# Tuning a minibinder against aspartate 1-decarboxylase

The target was aspartate 1-decarboxylase.

Target sequence: MLRTMMKSKIHRATVTHADLHYVGSVTVDQDLLDAADLLEGEQVCIVDIDNGARLETYVIAGERGSGVIGINGAAAHLVHPGDLVILIAYGMMNEQEIAEYDPKVVFVDERNRPVELGSDPAHAPEGSGLTSPRSLTFA

Starting binder sequence: MTREEFRELLSENPYPSEEAQDLAYRAWKVMMEIRRLGGKGTEALQAEAAELKRRRREALAKA

Folding the sequences together gives this model.
């Protein structure tokens, strides 16, 4: 049985470019794609932390080391340069793949350079600005 | 990072005025501080960021 699983996440990257005049896609620094195990053409969900917007698009590889996160097309009405975003990718996996595949969770510095790689979708690294949902208590 | 480094990170300089660029940088700095604090006790910072983003949106609409 195939299940749709979170496989890749790029956490809280800064949008560097947004332009309505390009074909709908997101351009991402190849170093981030490598760290996140993302291929050009792969579908991603983009969540804009600054305003709560959510959209789906596909990835185009950007110049390695550039830090580019380019929002192309109509999504540029919602997502602005300087906004923080999360890119999330899902894969269809069978039971063996689920057991063997470690999800790739990429954390970045202020310049969108990868600085930490995790595999726990709920992990909140120190200084990341996140709280792990595993720490929730219900009184 | 400095204002000039932030401007360089935003390739093609997507903001048409110094006011819009300043608002974008200031909003980004506030969001980075919220990030650093882990969201704890950040209600005032969140309000500041929202106001800066509102003003940024208005400055962009004038371009």
């Amino acid at each position: 049985m195939l299940r749709t699983m979170m496989k890749s996440k790029i956490h809280r990257a800064t949008v560097t470019h947004a332009d309505l005049h390009y074909v709908g896609s997101v351009t991402v620094d190849q170093d981030l794609l490598d760290a996140a195990d993302l291929l050009e053409g792969e579908q991603v969900c983009i969540v804009d932390i600054d305003n709560g917007a959510r959209l789906e698009t596909y990835v185009i590889a950007g110049e390695r080391g550039s830090g580019v996160i380019g929002i192309n097309g109509a999504a540029a009405h919602l997502v602005h340069p300087g906004d923080l975003v999360i890119l999330i990718a899902y894969g269809m996996m069978n039971e063996q793949e689920i057991a063997e595949y470690d999800p790739k969770v990429v954390f970045v510095d202020e310049r969108n350079r990868p600085v930490e790689l995790g595999s726990d979708p709920a992990h909140a690294p120190e200084g990341s600005g996140l709280t792990s949902p595993r720490s929730l208590t219900f009184a | 990072m400095t204002r000039e480094e932030f401007r360089e990170l935003l390739s093609e300089n997507p903001y048409p005025s110094e006011e819009a660029q300043d608002l974008a940088y200031r909003a980004w700095k506030v969001m980075m501080e919220i990030r650093r604090l882990g969201g704890k006790g950040t209600e005032a910072l969140q309000a500041e960021a929202a106001e800066l983003k509102r003003r940024r949106r208005e400055a962009l609409a004038k371009a």

Every structure and every effect on binding described here was predicted by computer, and none was measured.

## Candidate 1: Y15E

Y15E replaced Tyr15, a binder loop residue that rested against the target's Pro81 and hydrogen-bonded to its backbone. Predicted binding was about level with the starting design, which remained the best design so far.

Glu15 made no lasting contact with the target, but other binder residues stepped in. Ser11 formed a backbone hydrogen bond with target Thr16, while Glu12 and Arg56 reached target Pro81. These gains may have offset the missing ring and some lost contact with target Asp50 and His80.

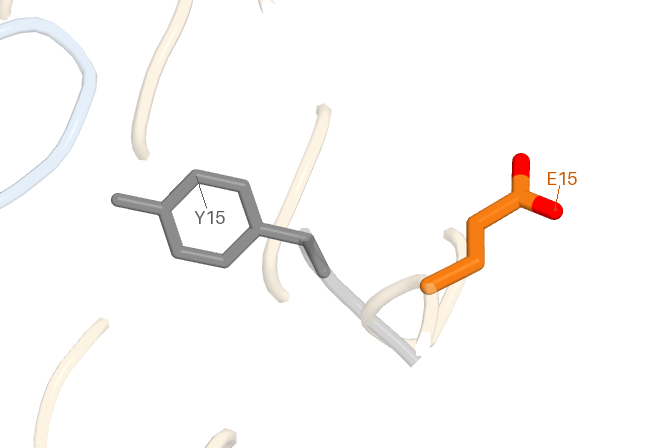
Y15E, with the old binder laid onto the new pose, the old side chain gray and the new one orange; target residues, blue in close-ups, are too distant to be drawn here. Dashes in these pictures mark polar contacts in a single prediction; only those that persist from model to model count as bonds in the text.

## Candidate 2: W28R

Trp28, on the binder's second helix, hydrogen-bonded to target Thr14 and lay against target Glu110. Introducing W28R brought a decline in predicted binding, and the mutation was dropped.

The complex could not be modelled with confidence, so Arg28's contacts were unknown. A positive charge near Glu110 might look attractive, but it apparently could not replace the broad, rigid indole ring.

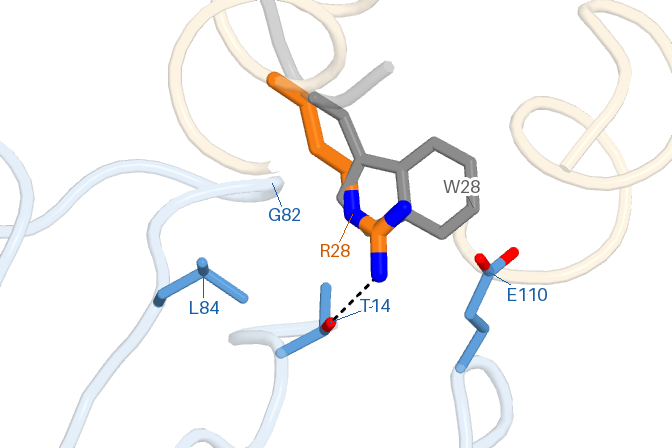
W28R, with target residues Thr14, Gly82, Leu84 and Glu110.

## Candidate 3: L9A

L9A shortened Leu9, which reached from the binder's first helix to the target's Thr14, Thr16 and Arg111. With this mutation, the binder was predicted to grip the target less well, so leucine stayed.

No reliable bound structure emerged. Alanine's methyl group was probably too small to cover the nonpolar parts of those target side chains.

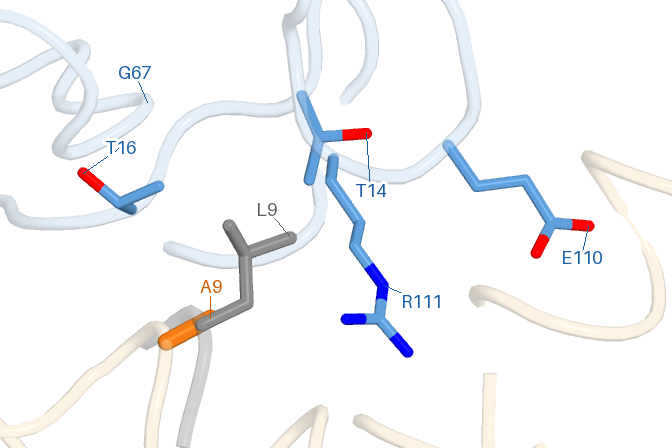
L9A, with target residues including Thr14, Thr16 and Arg111.

## Candidate 4: L10Q

Leu10, in the loop after the binder's first helix, nestled against target Thr16 and Pro81. L10Q weakened predicted binding and was set aside.

The binder's placement was too uncertain to read contacts from. A likely explanation is that glutamine's amide needs water or hydrogen-bond partners, making it a poor match for a proline ring.

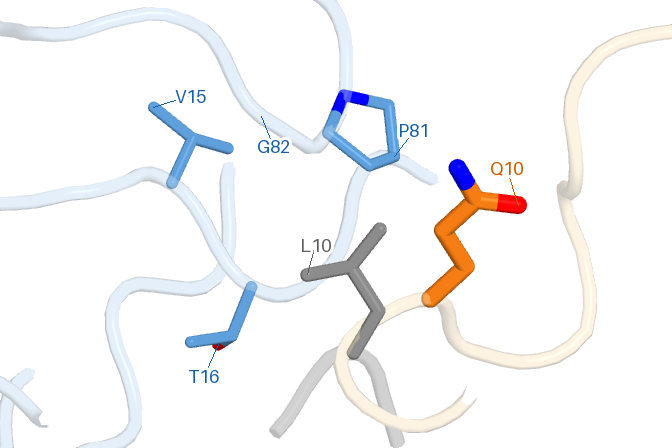
L10Q beside the target's Val15, Thr16, Pro81 and Gly82.

## Candidate 5: F6T

F6T put threonine in place of Phe6, which lay over target Gly82 from the binder's first helix. Computed binding went down relative to the best design so far, and phenylalanine was retained.

The prediction gave no dependable arrangement of the two proteins. Glycine leaves its backbone open for a flat ring to cover, and threonine may have lacked the reach to do so.

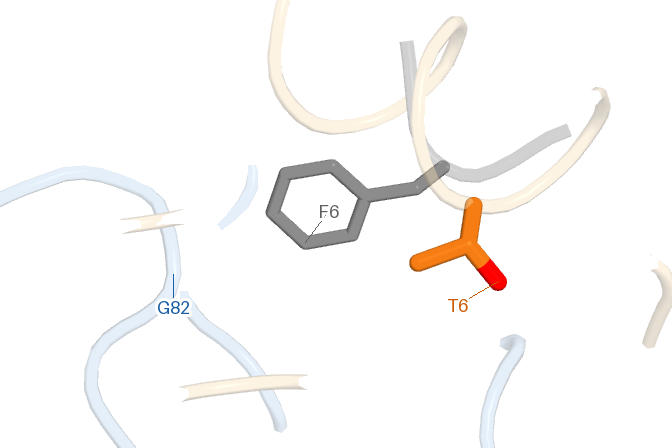
F6T, with the target's Gly82.

## Candidate 6: L10I

L10I swapped the binder's loop residue Leu10, which touched target Thr16 and Pro81, for its isomer. The result was no real shift in predicted binding, and the starting design stayed in place.

Ile10 met the same target residues, although binder Leu9 lost touch with target Arg111. Set beside the glutamine result, this suggested that the site accepted a hydrophobic side chain of leucine's size, even with different branching.

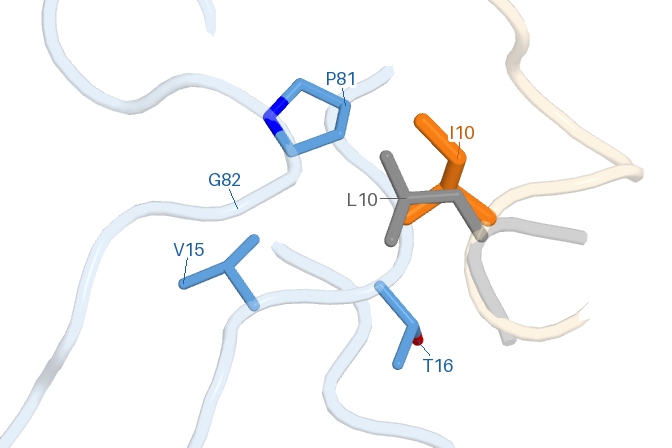
L10I beside the target's Val15, Thr16, Pro81 and Gly82.

## Candidate 7: M31W

Met31, on the binder's second helix, leaned on target Asp50. With M31W, the binder's modelled grip was worse, and the mutation was not kept.

There was no trustworthy structure to inspect. Methionine is slender and flexible, so the bulky, rigid tryptophan may simply have been hard to fit.

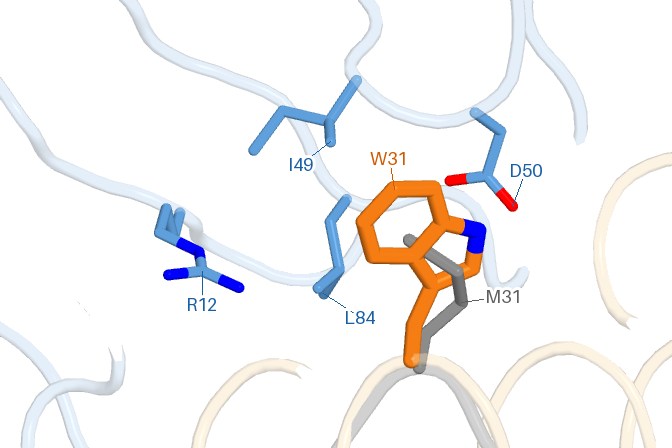
M31W, with target residues Arg12, Ile49, Asp50 and Leu84.

## Candidate 8: F6N

F6N exchanged the first-helix ring of binder Phe6, which covered target Gly82, for a small amide. It weakened predicted binding and was discarded.

How this candidate would sit on the target was unclear. Asparagine and threonine are both smaller, more polar and less comfortable in a helix than phenylalanine, so lost packing or a less stable helix could explain both results.

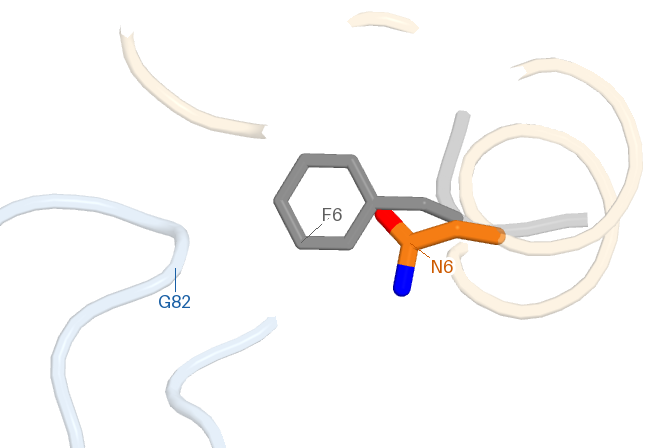
F6N, with the variant laid onto the earlier design's pose and target Gly82 drawn.

## Candidate 9: R35E

R35E reversed a charge on the binder's second helix. Arg35 had lain against target Arg12, Ser128 and Gly129, with hydrogen bonds to the backbones of target Val108 and Gly129. Predicted binding went up, and this candidate became the best design so far.

Glu35 packed against target Arg12, forming a salt bridge and a backbone hydrogen bond with it. Turning a repulsion between positive charges into an attraction probably outweighed the loss of the old arginine's other contacts, and of binder Arg56's contact with target His80.

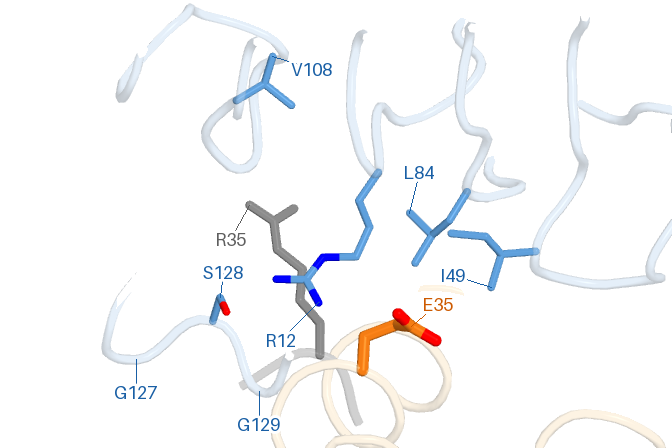
R35E, with target residues including Arg12, Val108, Ser128 and Gly129.

## Candidate 10: M32R

In the design now carrying R35E, Met32 on the binder's second helix touched target Leu84. Adding M32R produced no appreciable shift in predicted binding, so it was not carried forward.

Arg32 still lay against Leu84 and also reached target Glu110, forming a salt bridge. Its long hydrocarbon stem may have stood in for methionine, while the new charge pair perhaps only repaid the cost of shedding water.

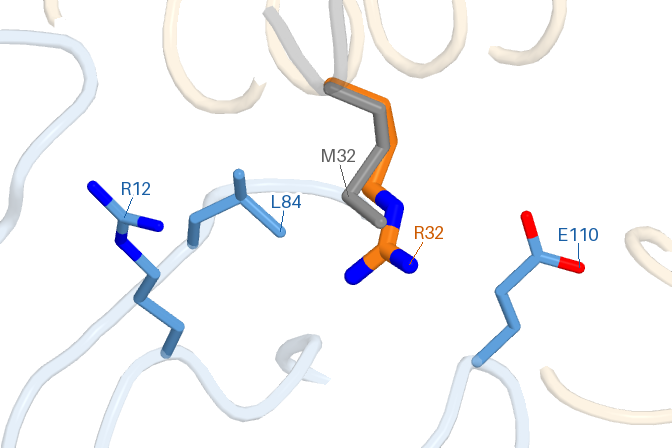
M32R, with target residues Arg12, Leu84 and Glu110.

## Candidate 11: R57D

Arg57 sat on the binder's third helix and had no persistent contact with the target. With R57D, the binder was predicted to grip far better, and the best design so far now carried both R35E and R57D.

Asp57 made no persistent contact either, so the contacts did not explain the gain. The mutation might have acted through the binder's overall charge or the arrangement of its helices, but both ideas were speculative.

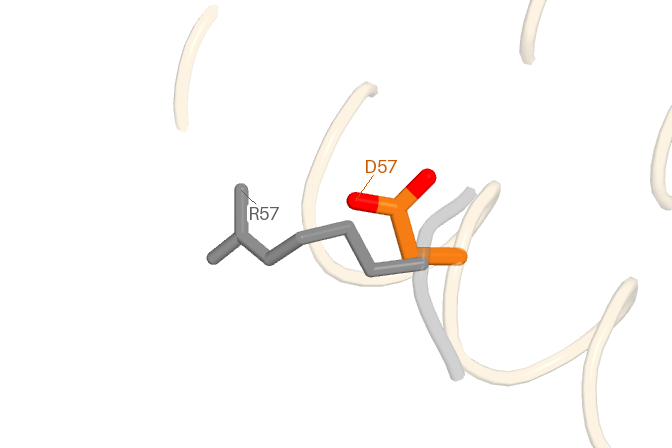
R57D, with no target residue near enough to be drawn.

## Candidate 12: L10V

L10V trimmed a carbon from Leu10, the binder loop residue resting on target Thr16 and Pro81. It sharply weakened predicted binding compared with the best design so far, and leucine stayed.

Val10 touched target Pro81 and Gly82 but no longer Thr16. Isoleucine had kept that contact and been tolerated, albeit in the starting design. Together with the glutamine result, this pointed to a need for both hydrophobicity and enough length to span Thr16 and Pro81.

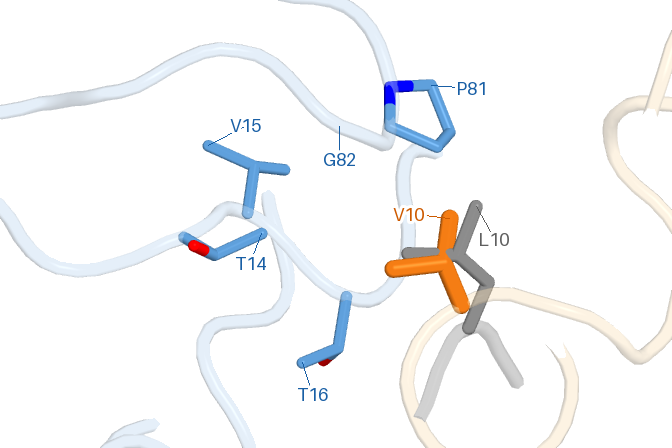
L10V, with target residues including Thr16, Pro81 and Gly82.

## Candidate 13: M31R

M31R placed a charge at Met31 on the binder's second helix, which by now fitted against target Ile49, Asp50 and Leu84. Computed binding fell steeply, and the mutation was rejected.

Arg31 formed a salt bridge with Asp50 and still touched Leu84, but it lost Ile49. The partly hydrophobic patch probably made a charged group costly, even with a partner available. Along with the tryptophan result, this suggested a preference for a slim, nonpolar side chain.

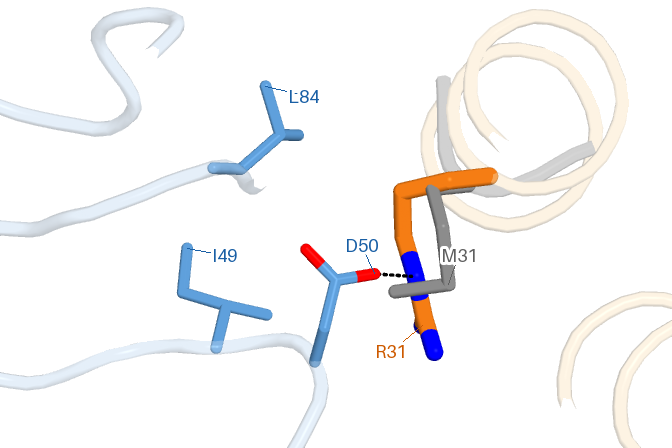
M31R beside the target's Ile49, Asp50 and Leu84.

## Candidate 14: Y15L

The binder's loop residue Tyr15 still lay on target Pro81 and hydrogen-bonded to its backbone. Introducing Y15L led to a large decline in predicted binding, so tyrosine was kept.

Leu15 touched Pro81 but had no hydroxyl for the hydrogen bond. Nearby, binder Ser11 lost its backbone bond to target Thr16, and binder Pro14 came off Pro81. New contacts from binder Asn13 and Arg56, to target His17 and His80 respectively, apparently did not compensate. Since glutamate had been tolerated here in the starting design, tyrosine's value may have depended on how the surrounding loop settled.

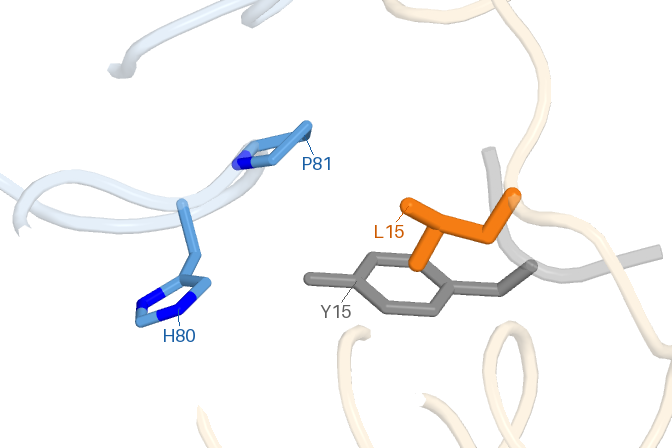
Y15L, with the target's His80 and Pro81.

## Candidate 15: W28Q

W28Q replaced binder Trp28, the second-helix residue that hydrogen-bonded to target Thr14 and pressed against target Glu110. With glutamine there, the predicted grip was far worse, and the mutation was dropped.

Gln28 preserved a hydrogen bond to Thr14 but touched target Gly82 instead of Glu110. Binder Glu5 ended up near the like-charged Glu110, and in the binder's loop Ser11 and Pro14 lost contacts while Asn13 gained others. Arginine and glutamine can both donate hydrogen bonds, so tryptophan's advantage probably lay in its size and shape.

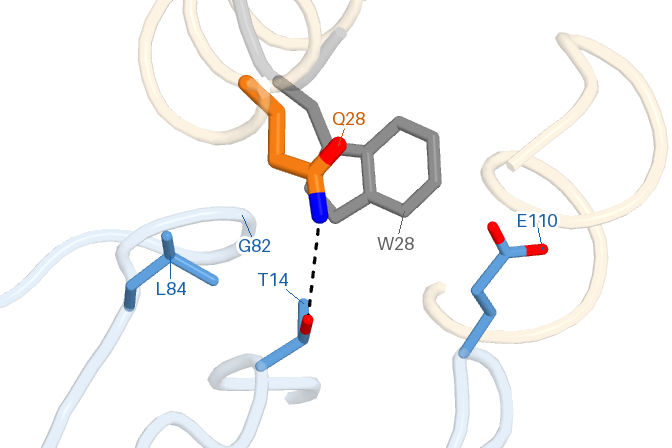
W28Q, with target residues Thr14, Gly82, Leu84 and Glu110.

## Candidate 16: K53Y

Lys53, on the binder's third helix, lay against target Asp50 and formed a salt bridge with it. K53Y greatly weakened predicted binding and was not adopted.

The candidate could not be placed reliably on the target. Losing the charge pair was a plausible cause, though the ring's bulk may also have contributed.

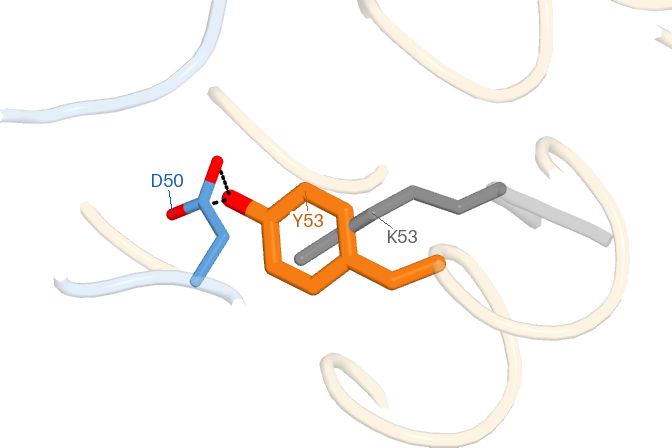
K53Y, with the target's Asp50.

## Candidate 17: E5W

E5W removed Glu5 from the binder's first helix, where it formed a salt bridge with target Arg111. Modelled binding dropped far below that of the best design so far, so glutamate stayed.

The bound structure was too uncertain to interpret. Tryptophan can stack against arginine, but here it seemed a poor substitute for an opposite charge.

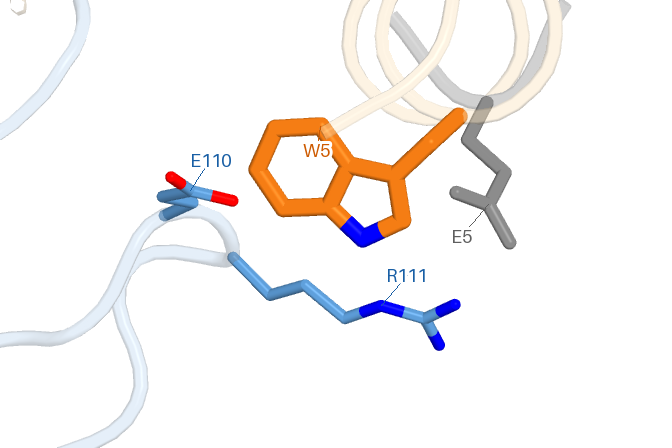
E5W beside the target's Glu110 and Arg111.

## Candidate 18: Y15R

Y15R put a flexible, positive side chain in place of Tyr15, the binder loop's ring against target Pro81. What followed was a large decline in predicted binding, and the mutation was left out.

Arg15 found no stable partner. Binder Pro14 lost target Pro81 and binder Met31 lost target Ile49, although binder Ser11 gained a hydrogen bond to target His17. Pro14 had also come away with leucine at position 15, but not with glutamate. The cost of replacing tyrosine may therefore have depended on whether the loop stayed seated.

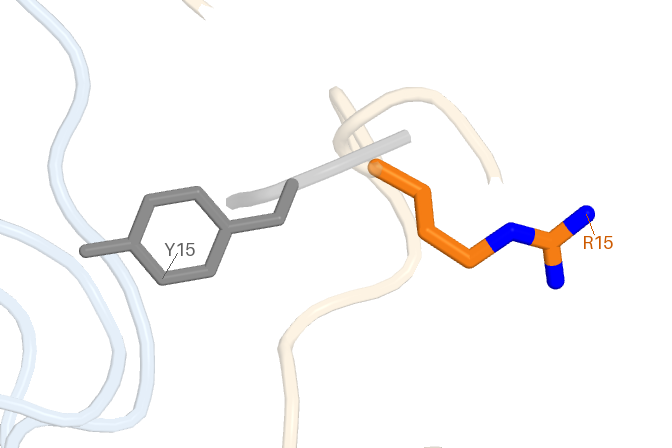
Y15R, with the old binder laid onto the new pose and no target residue close enough to be drawn.

## The final design

The best design overall was candidate 11, carrying R35E and R57D. It was predicted to bind far better than the starting design, and its interface was modelled with confidence.

Final binder sequence: MTREEFRELLSENPYPSEEAQDLAYRAWKVMMEIERLGGKGTEALQAEAAELKRRRDEALAKA

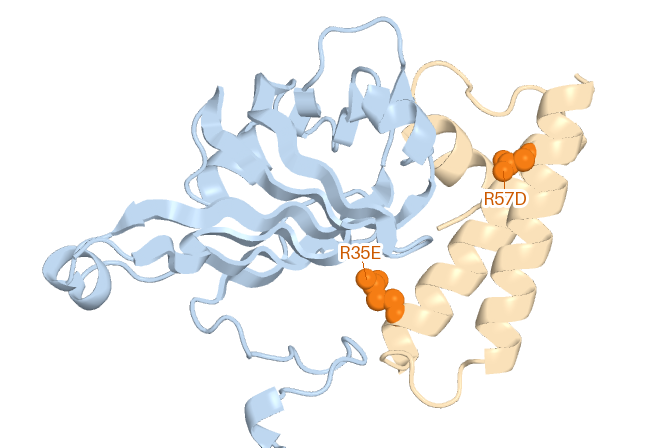
The whole final complex, with the target pale blue, the binder pale orange and the side chains changed by R35E and R57D as orange spheres.

## What this target wants from a binder

The predictions favored well-fitted nonpolar and aromatic side chains over the target's Thr14, Thr16, Pro81 and Gly82. On the binder, that meant Phe6, Leu9, Trp28 and a leucine-sized hydrophobic residue at position 10. Tyr15 was favored in the improved design, although the starting design tolerated glutamate there. Against target Ile49, Asp50 and Leu84, the binder's flexible Met31 fared better than bulky or charged replacements, while position 32 accepted methionine or arginine.

Around that core, the predictions favored complementary charges: binder Glu5 opposite target Arg111, binder Lys53 opposite target Asp50, and binder Glu35 beside target Arg12. That last pair remained in contact in the final model, though without the salt bridge seen earlier. Aspartate was also strongly preferred to arginine at binder position 57, for reasons the contacts did not reveal.

The computed results argued against shrinking the core side chains, making them polar, or trading the charge pairs for aromatic rings. Neither a new salt bridge at position 31 nor a preserved hydrogen bond at position 28 was enough to maintain predicted binding once the original packing was disturbed.